Substitutions at the interface between a nanobody and an Escherichia coli DUF4760 protein

The target is a DUF4760 domain-containing protein from Escherichia coli, possibly a single domain of it: MQYIESLHTLKQVHRSGKSFRSYVFPCDGCIITDEEMAERRKFQYILNFYERVAVSIREGIYDEKMIKRTSYTTVVETYDIAEPLIKAIRESINSDTTYQEFEWLVRRWKANPLRKNESEFK

The starting binder is a nanobody (VHH): QVQLVESGGGPVEAGGSLRLSCAASGRTSSIFSIAWFRQAPGKEREFLSVLFWREGGISIADSVKGRFTMSRDPAKITVYLQMNGLKPEDTAVYYCAADSSFGYDGYRSPDRYDDWGQGTQVTVSS

Structure prediction before any mutation:
Amino acid sequence: MQYIESLHTLKQVHRSGKSFRSYVFPCDGCIITDEEMAERRKFQYILNFYERVAVSIREGIYDEKMIKRTSYTTVVETYDIAEPLIKAIRESINSDTTYQEFEWLVRRWKANPLRKNESEFK
Amino acid sequence: QVQLVESGGGPVEAGGSLRLSCAASGRTSSIFSIAWFRQAPGKEREFLSVLFWREGGISIADSVKGRFTMSRDPAKITVYLQMNGLKPEDTAVYYCAADSSFGYDGYRSPDRYDDWGQGTQVTVSS
Repeated sequence: MQYIESLHTLKQVHRSGKSFRSYVFPCDGCIITDEEMAERRKFQYILNFYERVAVSIREGIYDEKMIKRTSYTTVVETYDIAEPLIKAIRESINSDTTYQEFEWLVRRWKANPLRKNESEFK
Repeated sequence: QVQLVESGGGPVEAGGSLRLSCAASGRTSSIFSIAWFRQAPGKEREFLSVLFWREGGISIADSVKGRFTMSRDPAKITVYLQMNGLKPEDTAVYYCAADSSFGYDGYRSPDRYDDWGQGTQVTVSS
């Protein structure tokens, strides 16, 4: 449930055109509403979720082929939507490595995209 | 380690105003958030507000929204709590606290914060 809500919130904010950077850097001294705080937690949840998935794939705990076949588009699309947010977070905490495993997984999958199964010709 | 020093407390009449200051020193580059809490005699520490230091945004507890505001001076590495319309129930020791961990969960809990000031007493007379 929390994964689905968080992913939907990220996508809805993206579709609205509101800047993800503005969630990290509102105006100086601006009040963050309770709704905006809840949205920020959902963004953090989805980013942390994919960071853990990426680490688990790198370390061989998860079957990468199975996850790629079921989730390729969702993982890549979510990263592309969230990239401005990730960059803003890195800037806000002066870190080059925050969410680097999620980034690694996406770059790895883009370098070898999911391909159509040829066995379907028969 | 971050050292925090509160100032600006004291006696004030009901309806009055005070501005509290919290000056930070030490490893201040690691600060993610600074928060104000208060503790009345016999009560648990109550969250009042948080400022996300490098980000600039603030969140204020509903119990004091409209009366209290929070601000910062980045050059002095100082946060302020402006308290207006003070009531006798605002009487408490006021603390600032700092946290160096990234995240938006749990910022209302005293357990989130690693470094605390010694507090400043605010006493509101009727």

The site comprises a target loop, from Phe25 to Ile32, and neighbouring helices that present both nonpolar residues (Met37, Ile89, Ile93) and charged ones (Asp34, Arg40, Arg41). The binder meets it mainly through CDR2 and CDR3. All structures and binding effects are computed rather than measured, and may be mistaken. Numbering is sequential along each chain and follows no antibody scheme.

The first design carries F52L in CDR2, where the binder's Phe52 rests against target Ile32 and Met37. Once leucine is introduced, predicted binding becomes far weaker, and the binder cannot be placed reliably. The smaller side chain probably fails to replace the ring's broad nonpolar surface.

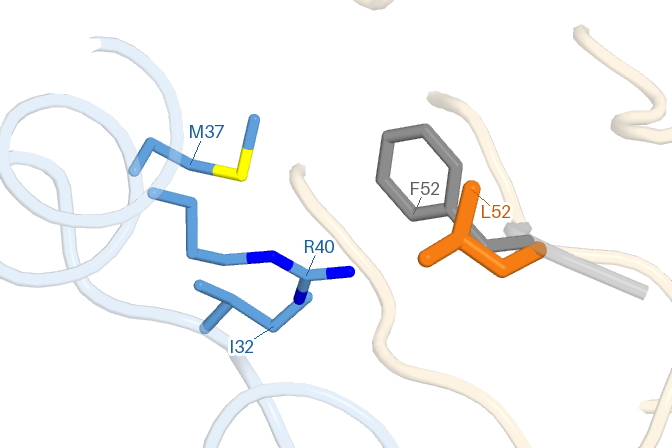
F52L laid onto the earlier pose, with the old side chain gray, the new one orange, and target Ile32, Met37 and Arg40 blue. Throughout, dashed lines are the polar contacts of just the one model drawn; only those that persist from model to model count as bonds in the text.

I58V and F102A come next. Binder Ile58 touches target Ile31 and forms backbone hydrogen bonds with Cys30 and Ile32, while binder Phe102 covers target Ile89 and Ile93. Against the starting design, the variant is predicted to bind far more weakly. No dependable complex emerges, and either loss of hydrophobic bulk could be responsible.

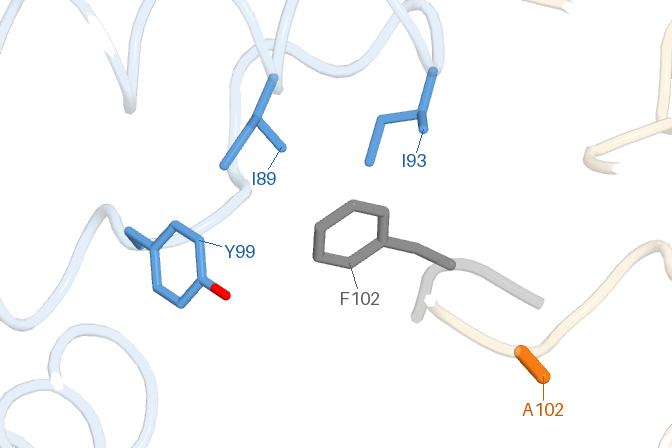
F102A laid onto the earlier pose, beside target Ile89, Ile93 and Tyr99.

G56S adds a side chain where the binder's backbone hydrogen-bonds to that of target Gly29. Predicted affinity moves sharply downward, leaving the pose uncertain. This close approach may require glycine's small size or conformational freedom.

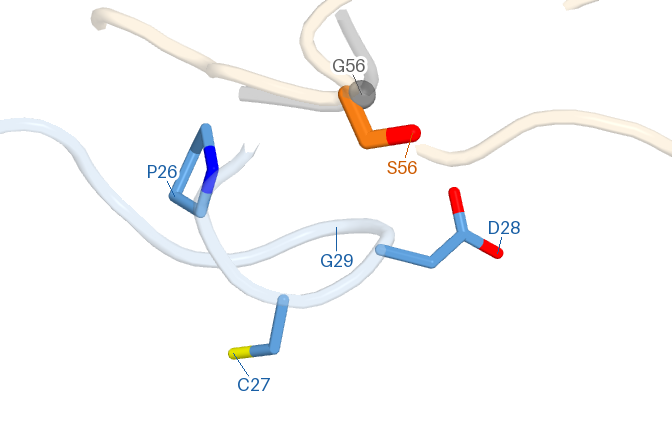
G56S overlaid on the earlier pose, near target Pro26 to Gly29.

R54K and G103N alter binder Arg54, which lies against target Ser92, and binder Gly103, which grazes target Gln44. With both introduced, the nanobody becomes a weaker predicted binder. Lys54 only brushes Ser92 and its surroundings, and Asn103 remains marginal at Gln44. Binder Glu55 also loses its packing against Ser92, so loosening here may outweigh a new hydrogen bond from the binder's Phe102 backbone to Gln44.

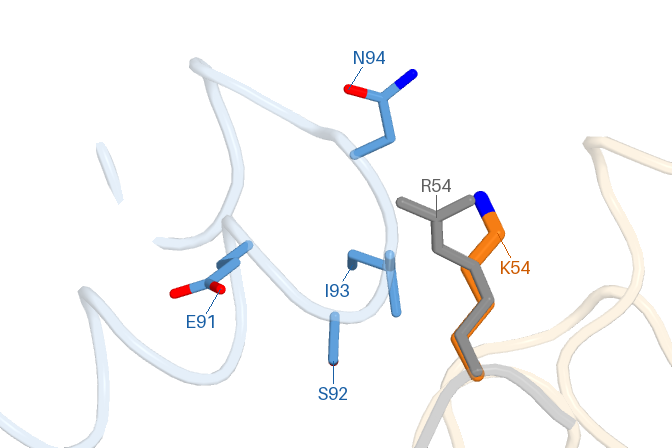
R54K beside target Glu91, Ser92, Ile93 and Asn94.

I58F and F102Y enlarge the residues that meet target Ile31 and the Ile89 and Ile93 pair, respectively. Compared with the start, this variant binds more weakly in the model. Both keep their contacts, and Phe58 adds packing against target Gly29 and Cys30. However, binder Ile60 leaves target Ile31, binder Asp105 leaves target Arg41, and binder Glu55 loses its hydrogen bond to target Ser92, suggesting that added bulk disturbs the surrounding fit.

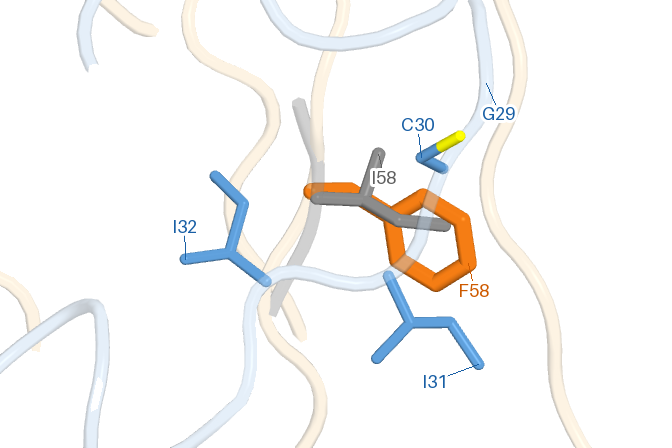
I58F beside target Gly29, Cys30, Ile31 and Ile32.

F52L and I58L together change the ring against target Ile32 and Met37 and the side chain against Ile31. Computed binding falls steeply, with no credible placement. F52L alone does as much, so little can be learned about Leu58.

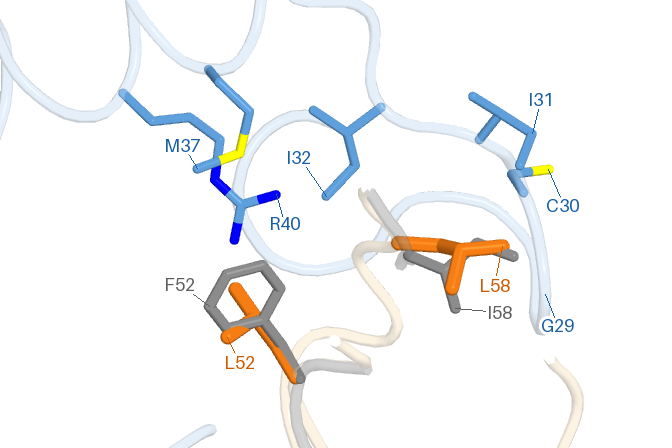
I58L and F52L on the earlier pose, with target Gly29 to Ile32, Met37 and Arg40.

F102I and Y107V replace two CDR3 rings, the first on target Ile89 and Ile93, the second on Met37. Once they are introduced, expected binding becomes much weaker. Ile102 retains only Ile93, Val107 scarcely reaches Met37, and contacts elsewhere with target Ser92 and Arg41 disappear. The shorter side chains probably lack reach, although their effects cannot be separated.

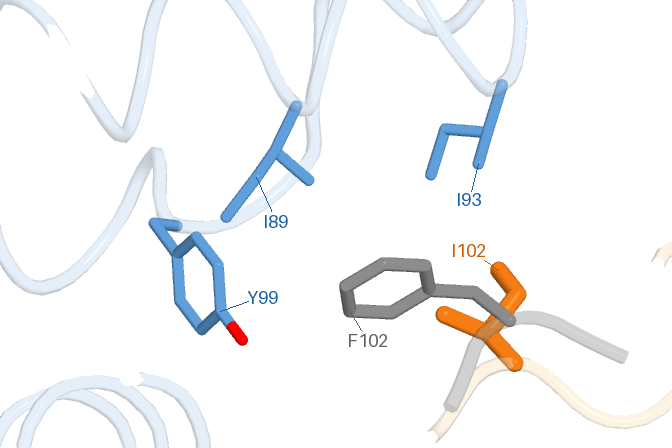
F102I beside target Ile89, Ile93 and Tyr99.

Another design pairs F52L, at target Ile32 and Met37, with Y104G. Binder Tyr104 lies against target Met37 and Arg40, and its backbone hydrogen-bonds to Gln44. Relative to the start, the variant is predicted to bind far more weakly, and its position is unresolved. Removing the tyrosine ring may be costly, but F52L could account for the result.

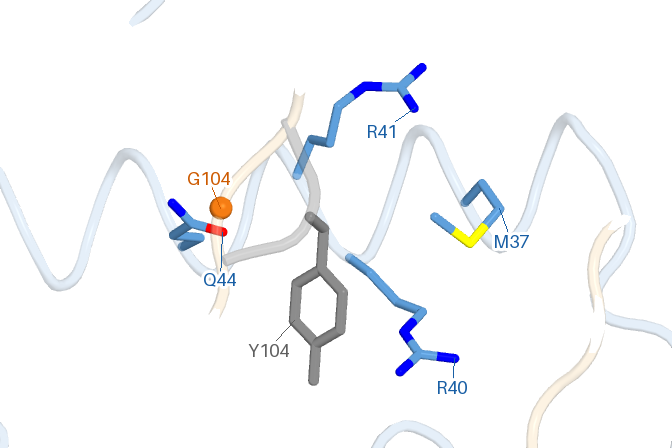
Y104G on the earlier pose, with target Met37, Arg40, Arg41 and Gln44.

F52I and D105Y alter the same Phe52 contact and binder Asp105, which leans on target Arg41. The predicted direction is strongly downward, without a trustworthy pose. Isoleucine may, like leucine, be a poor replacement for the ring, though Tyr105 could also contribute.

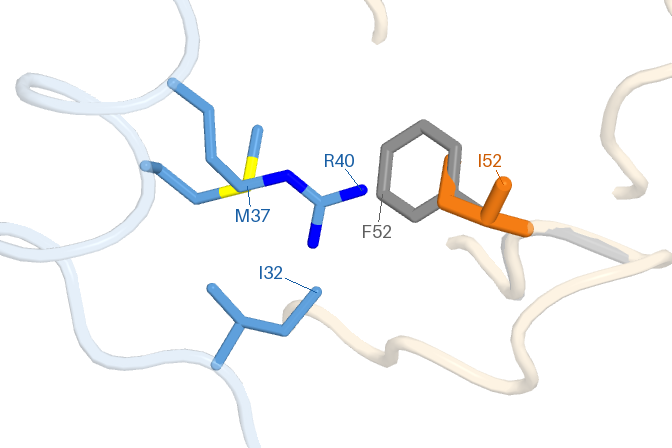
F52I overlaid on the earlier pose, near target Ile32, Met37 and Arg40.

G103S alone changes the glycine at the edge of target Gln44. With serine in place, predicted binding is neither appreciably tighter nor weaker, and the starting design is retained. Ser103 still hardly meets Gln44, though the binder's Phe102 backbone gains a hydrogen bond to it. There appears to be room for a small side chain.

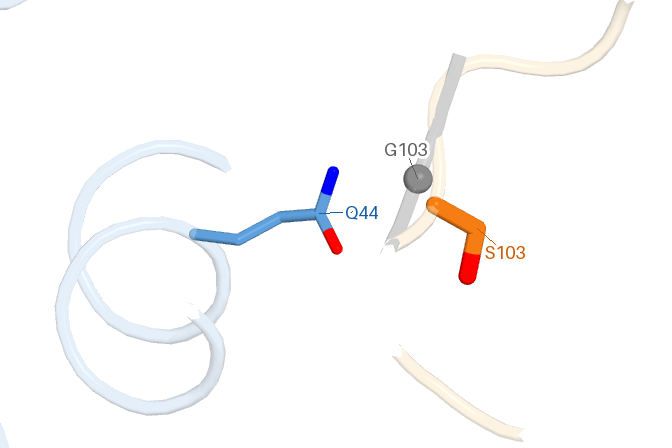
G103S beside target Gln44.

R54K and Y104F change the arginine on target Ser92 and remove the hydroxyl from the ring on target Met37 and Arg40. Set against the start, the variant has far weaker computed binding. It yields no reliable contacts to explain so large a loss, and neither substitution is isolated.

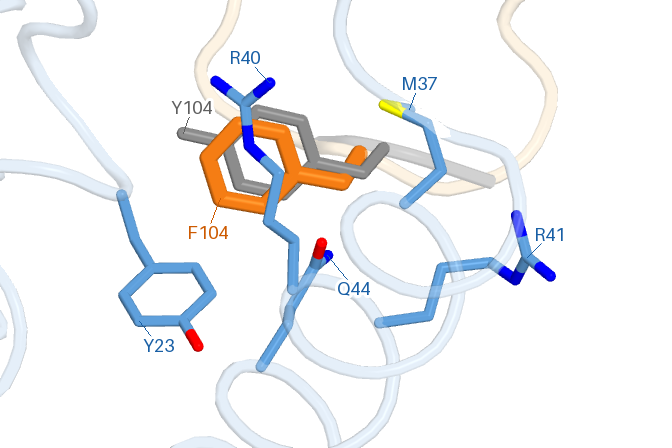
Y104F among target Tyr23, Met37, Arg40, Arg41 and Gln44.

G57P and R108K affect binder Gly57, which skims target Pro26, Cys30 and Ile32, and binder Arg108, which forms a salt bridge with target Asp34. Expected affinity drops greatly, and no convincing complex forms. Lysine keeps the charge, so distortion of the CDR2 backbone by proline is a plausible but unproven cause.

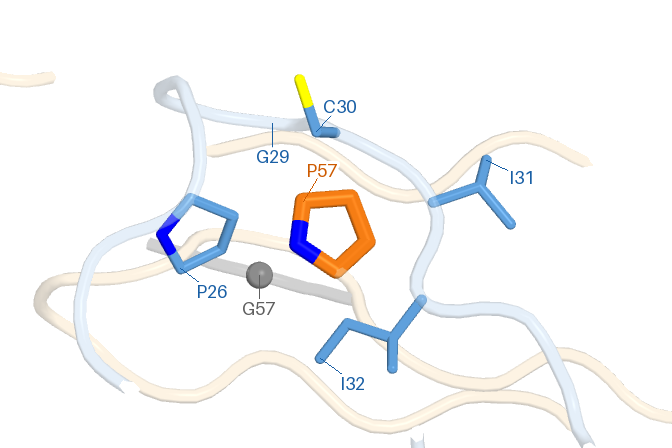
G57P on the earlier pose, with target Pro26 and Gly29 to Ile32.

R54L makes the side chain against target Ser92 nonpolar. Once it is introduced, the nanobody becomes a far weaker predicted binder, with no settled pose. This edge of the site seems to prefer a polar partner.

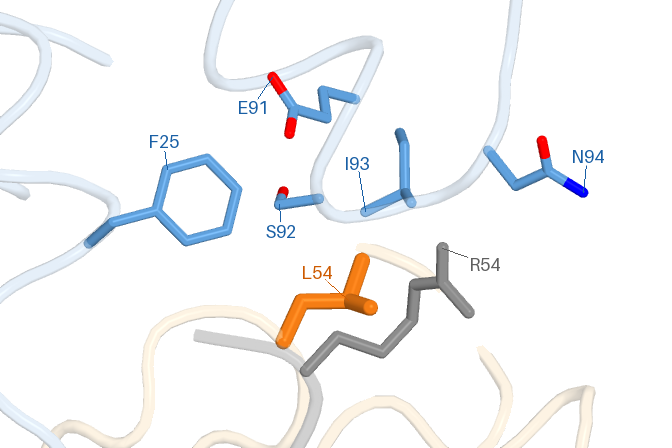
R54L on the earlier pose, near target Phe25 and Glu91 to Asn94.

Y104W enlarges the ring that rests on target Met37 and Arg40. Compared with the start, the variant is predicted to bind more tightly, and it becomes the best design so far. Trp104 keeps Arg40 and the backbone bond to target Gln44, while exchanging Met37 for target Val24 and Ile89. The indole's wider hydrophobic reach probably outweighs the accompanying loss of contact between binder Glu55 and target Ser92.

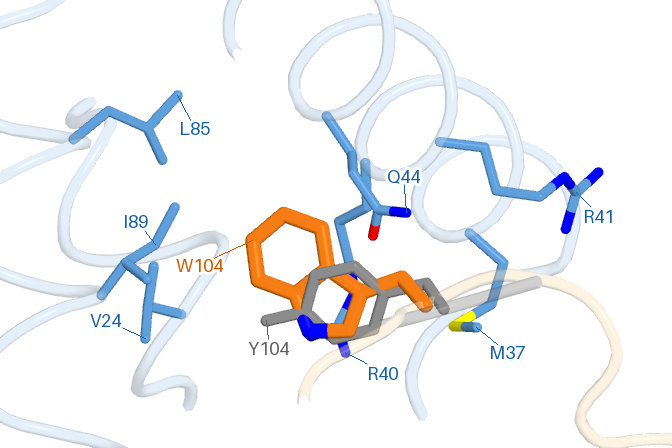
Y104W among target Val24, Met37, Arg40, Gln44, Leu85 and Ile89.

With Trp104 carried forward, F52V and D105L change the residues on target Ile32 and Met37 and on target Arg41. Modelled binding heads far downward, and the binder's placement is doubtful. The result fits a need for the ring at position 52, though Leu105 may share responsibility.

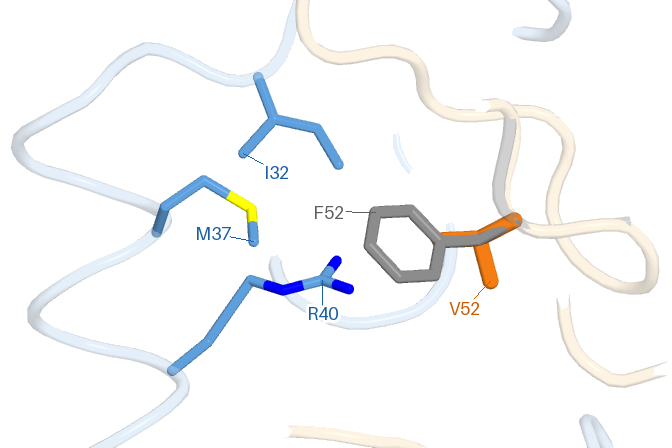
F52V laid onto the earlier pose, beside target Ile32, Met37 and Arg40.

S59Y and Y107E replace binder Ser59, in faint contact with target Ile32 and Met37, and binder Tyr107, which sits against Met37. With both introduced, predicted binding becomes tighter, and they join Trp104 in the best design so far. Tyr59 lies against target Asp34 and Met37 and hydrogen-bonds to Asp34. Glu107 keeps Met37 and adds a salt bridge to target Arg41, while Trp104 now reaches target Leu85. Each new residue combines packing with a complementary polar interaction, so either or both may explain the gain.

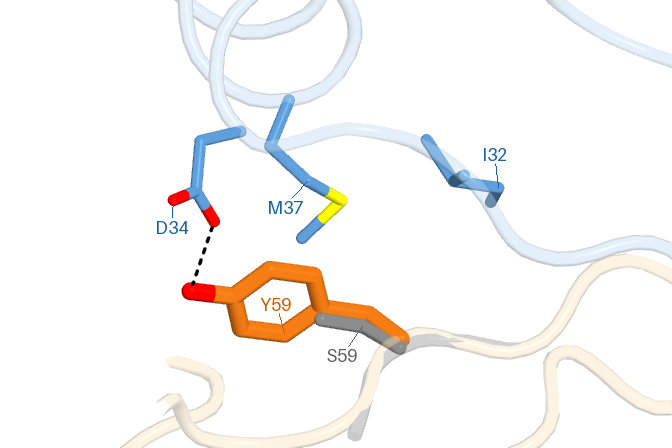
S59Y beside target Ile32, Asp34 and Met37.

R54N and G103N then change the arginine against target Ser92 and the glycine bordering target Gln44. Against the best design so far, the variant is expected to bind more tightly, and both substitutions are kept. Asn54 hydrogen-bonds to the Ser92 backbone, Asn103 takes over from binder Asp105 in bonding to Gln44, and binder Trp104 gains target Tyr23. Short amides appear to suit these polar partners. G103N makes no such bond alongside R54K in the starting background, so its value may depend on context.

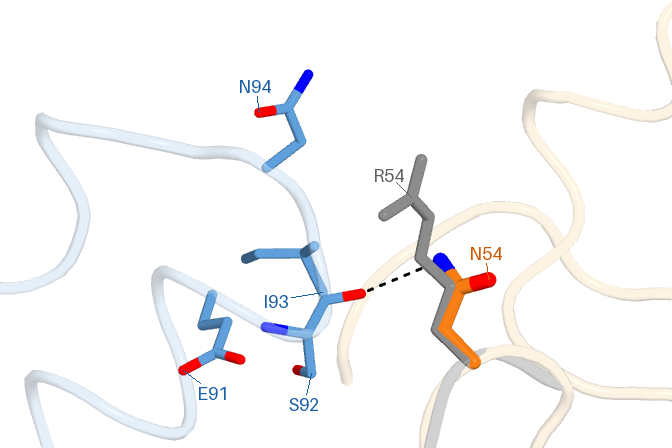
R54N beside target Glu91, Ser92, Ile93 and Asn94.

Y59S and N103S shorten the side chains that hydrogen-bond to target Asp34 and Gln44. Predicted affinity turns sharply downward, and neither is kept. Both bonds vanish: Ser59 retains only target Met37, Ser103 is barely within reach of Gln44, and binder Trp104 loses target Tyr23. These losses probably explain the decline, but their shares are unknown.

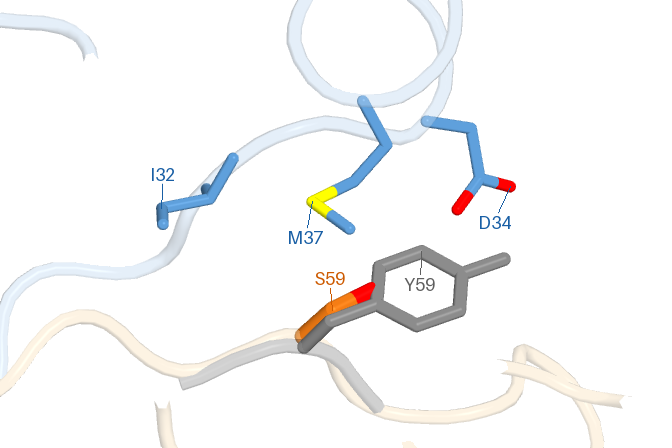
Y59S beside target Ile32, Asp34 and Met37.

The best design overall carries R54N, S59Y, G103N, Y104W and Y107E. It is predicted to bind far more tightly than the start, through a confidently modelled interface.

Its sequence is: QVQLVESGGGPVEAGGSLRLSCAASGRTSSIFSIAWFRQAPGKEREFLSVLFWNEGGIYIADSVKGRFTMSRDPAKITVYLQMNGLKPEDTAVYYCAADSSFNWDGERSPDRYDDWGQGTQVTVSS

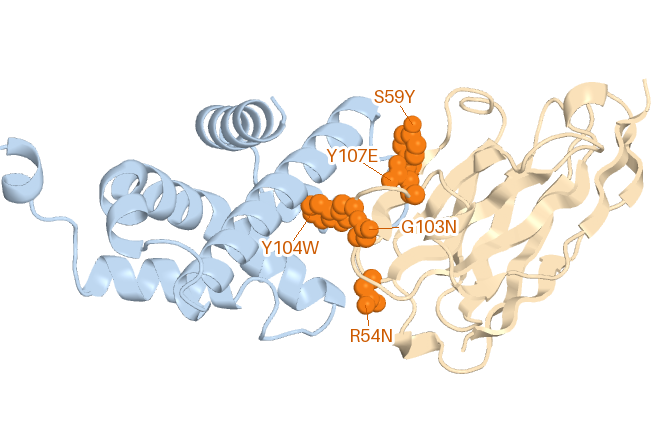
The final complex, with the target pale blue, the binder pale orange and the substituted side chains as orange spheres.

The predictions favour a binder whose CDR2 backbone pairs with the target loop, Gly56 with target Gly29 and Ile58 with target Cys30 and Ile32. Aromatic side chains cover the nonpolar surfaces: binder Phe52 on target Ile32 and Met37, binder Phe102 on target Ile89 and Ile93, and binder Trp104 across target Tyr23, Val24, Leu85, Ile89 and the side of Arg40. Of the retained substitutions, only Y104W shows its benefit in isolation.

Around this core, the predictions favour matched polar groups. These include a tyrosine at binder position 59 for target Asp34, short amides at 54 and 103 for target Ser92 and Gln44, and acidic residues at 55 and 107 opposite target Arg40 and Arg41. They argue most directly against an aliphatic replacement for binder Phe52, serine at 56 and leucine at 54. Paired substitutions add more tentative reasons to avoid proline at 57, a change of size at 58, and smaller side chains at 102 or 104.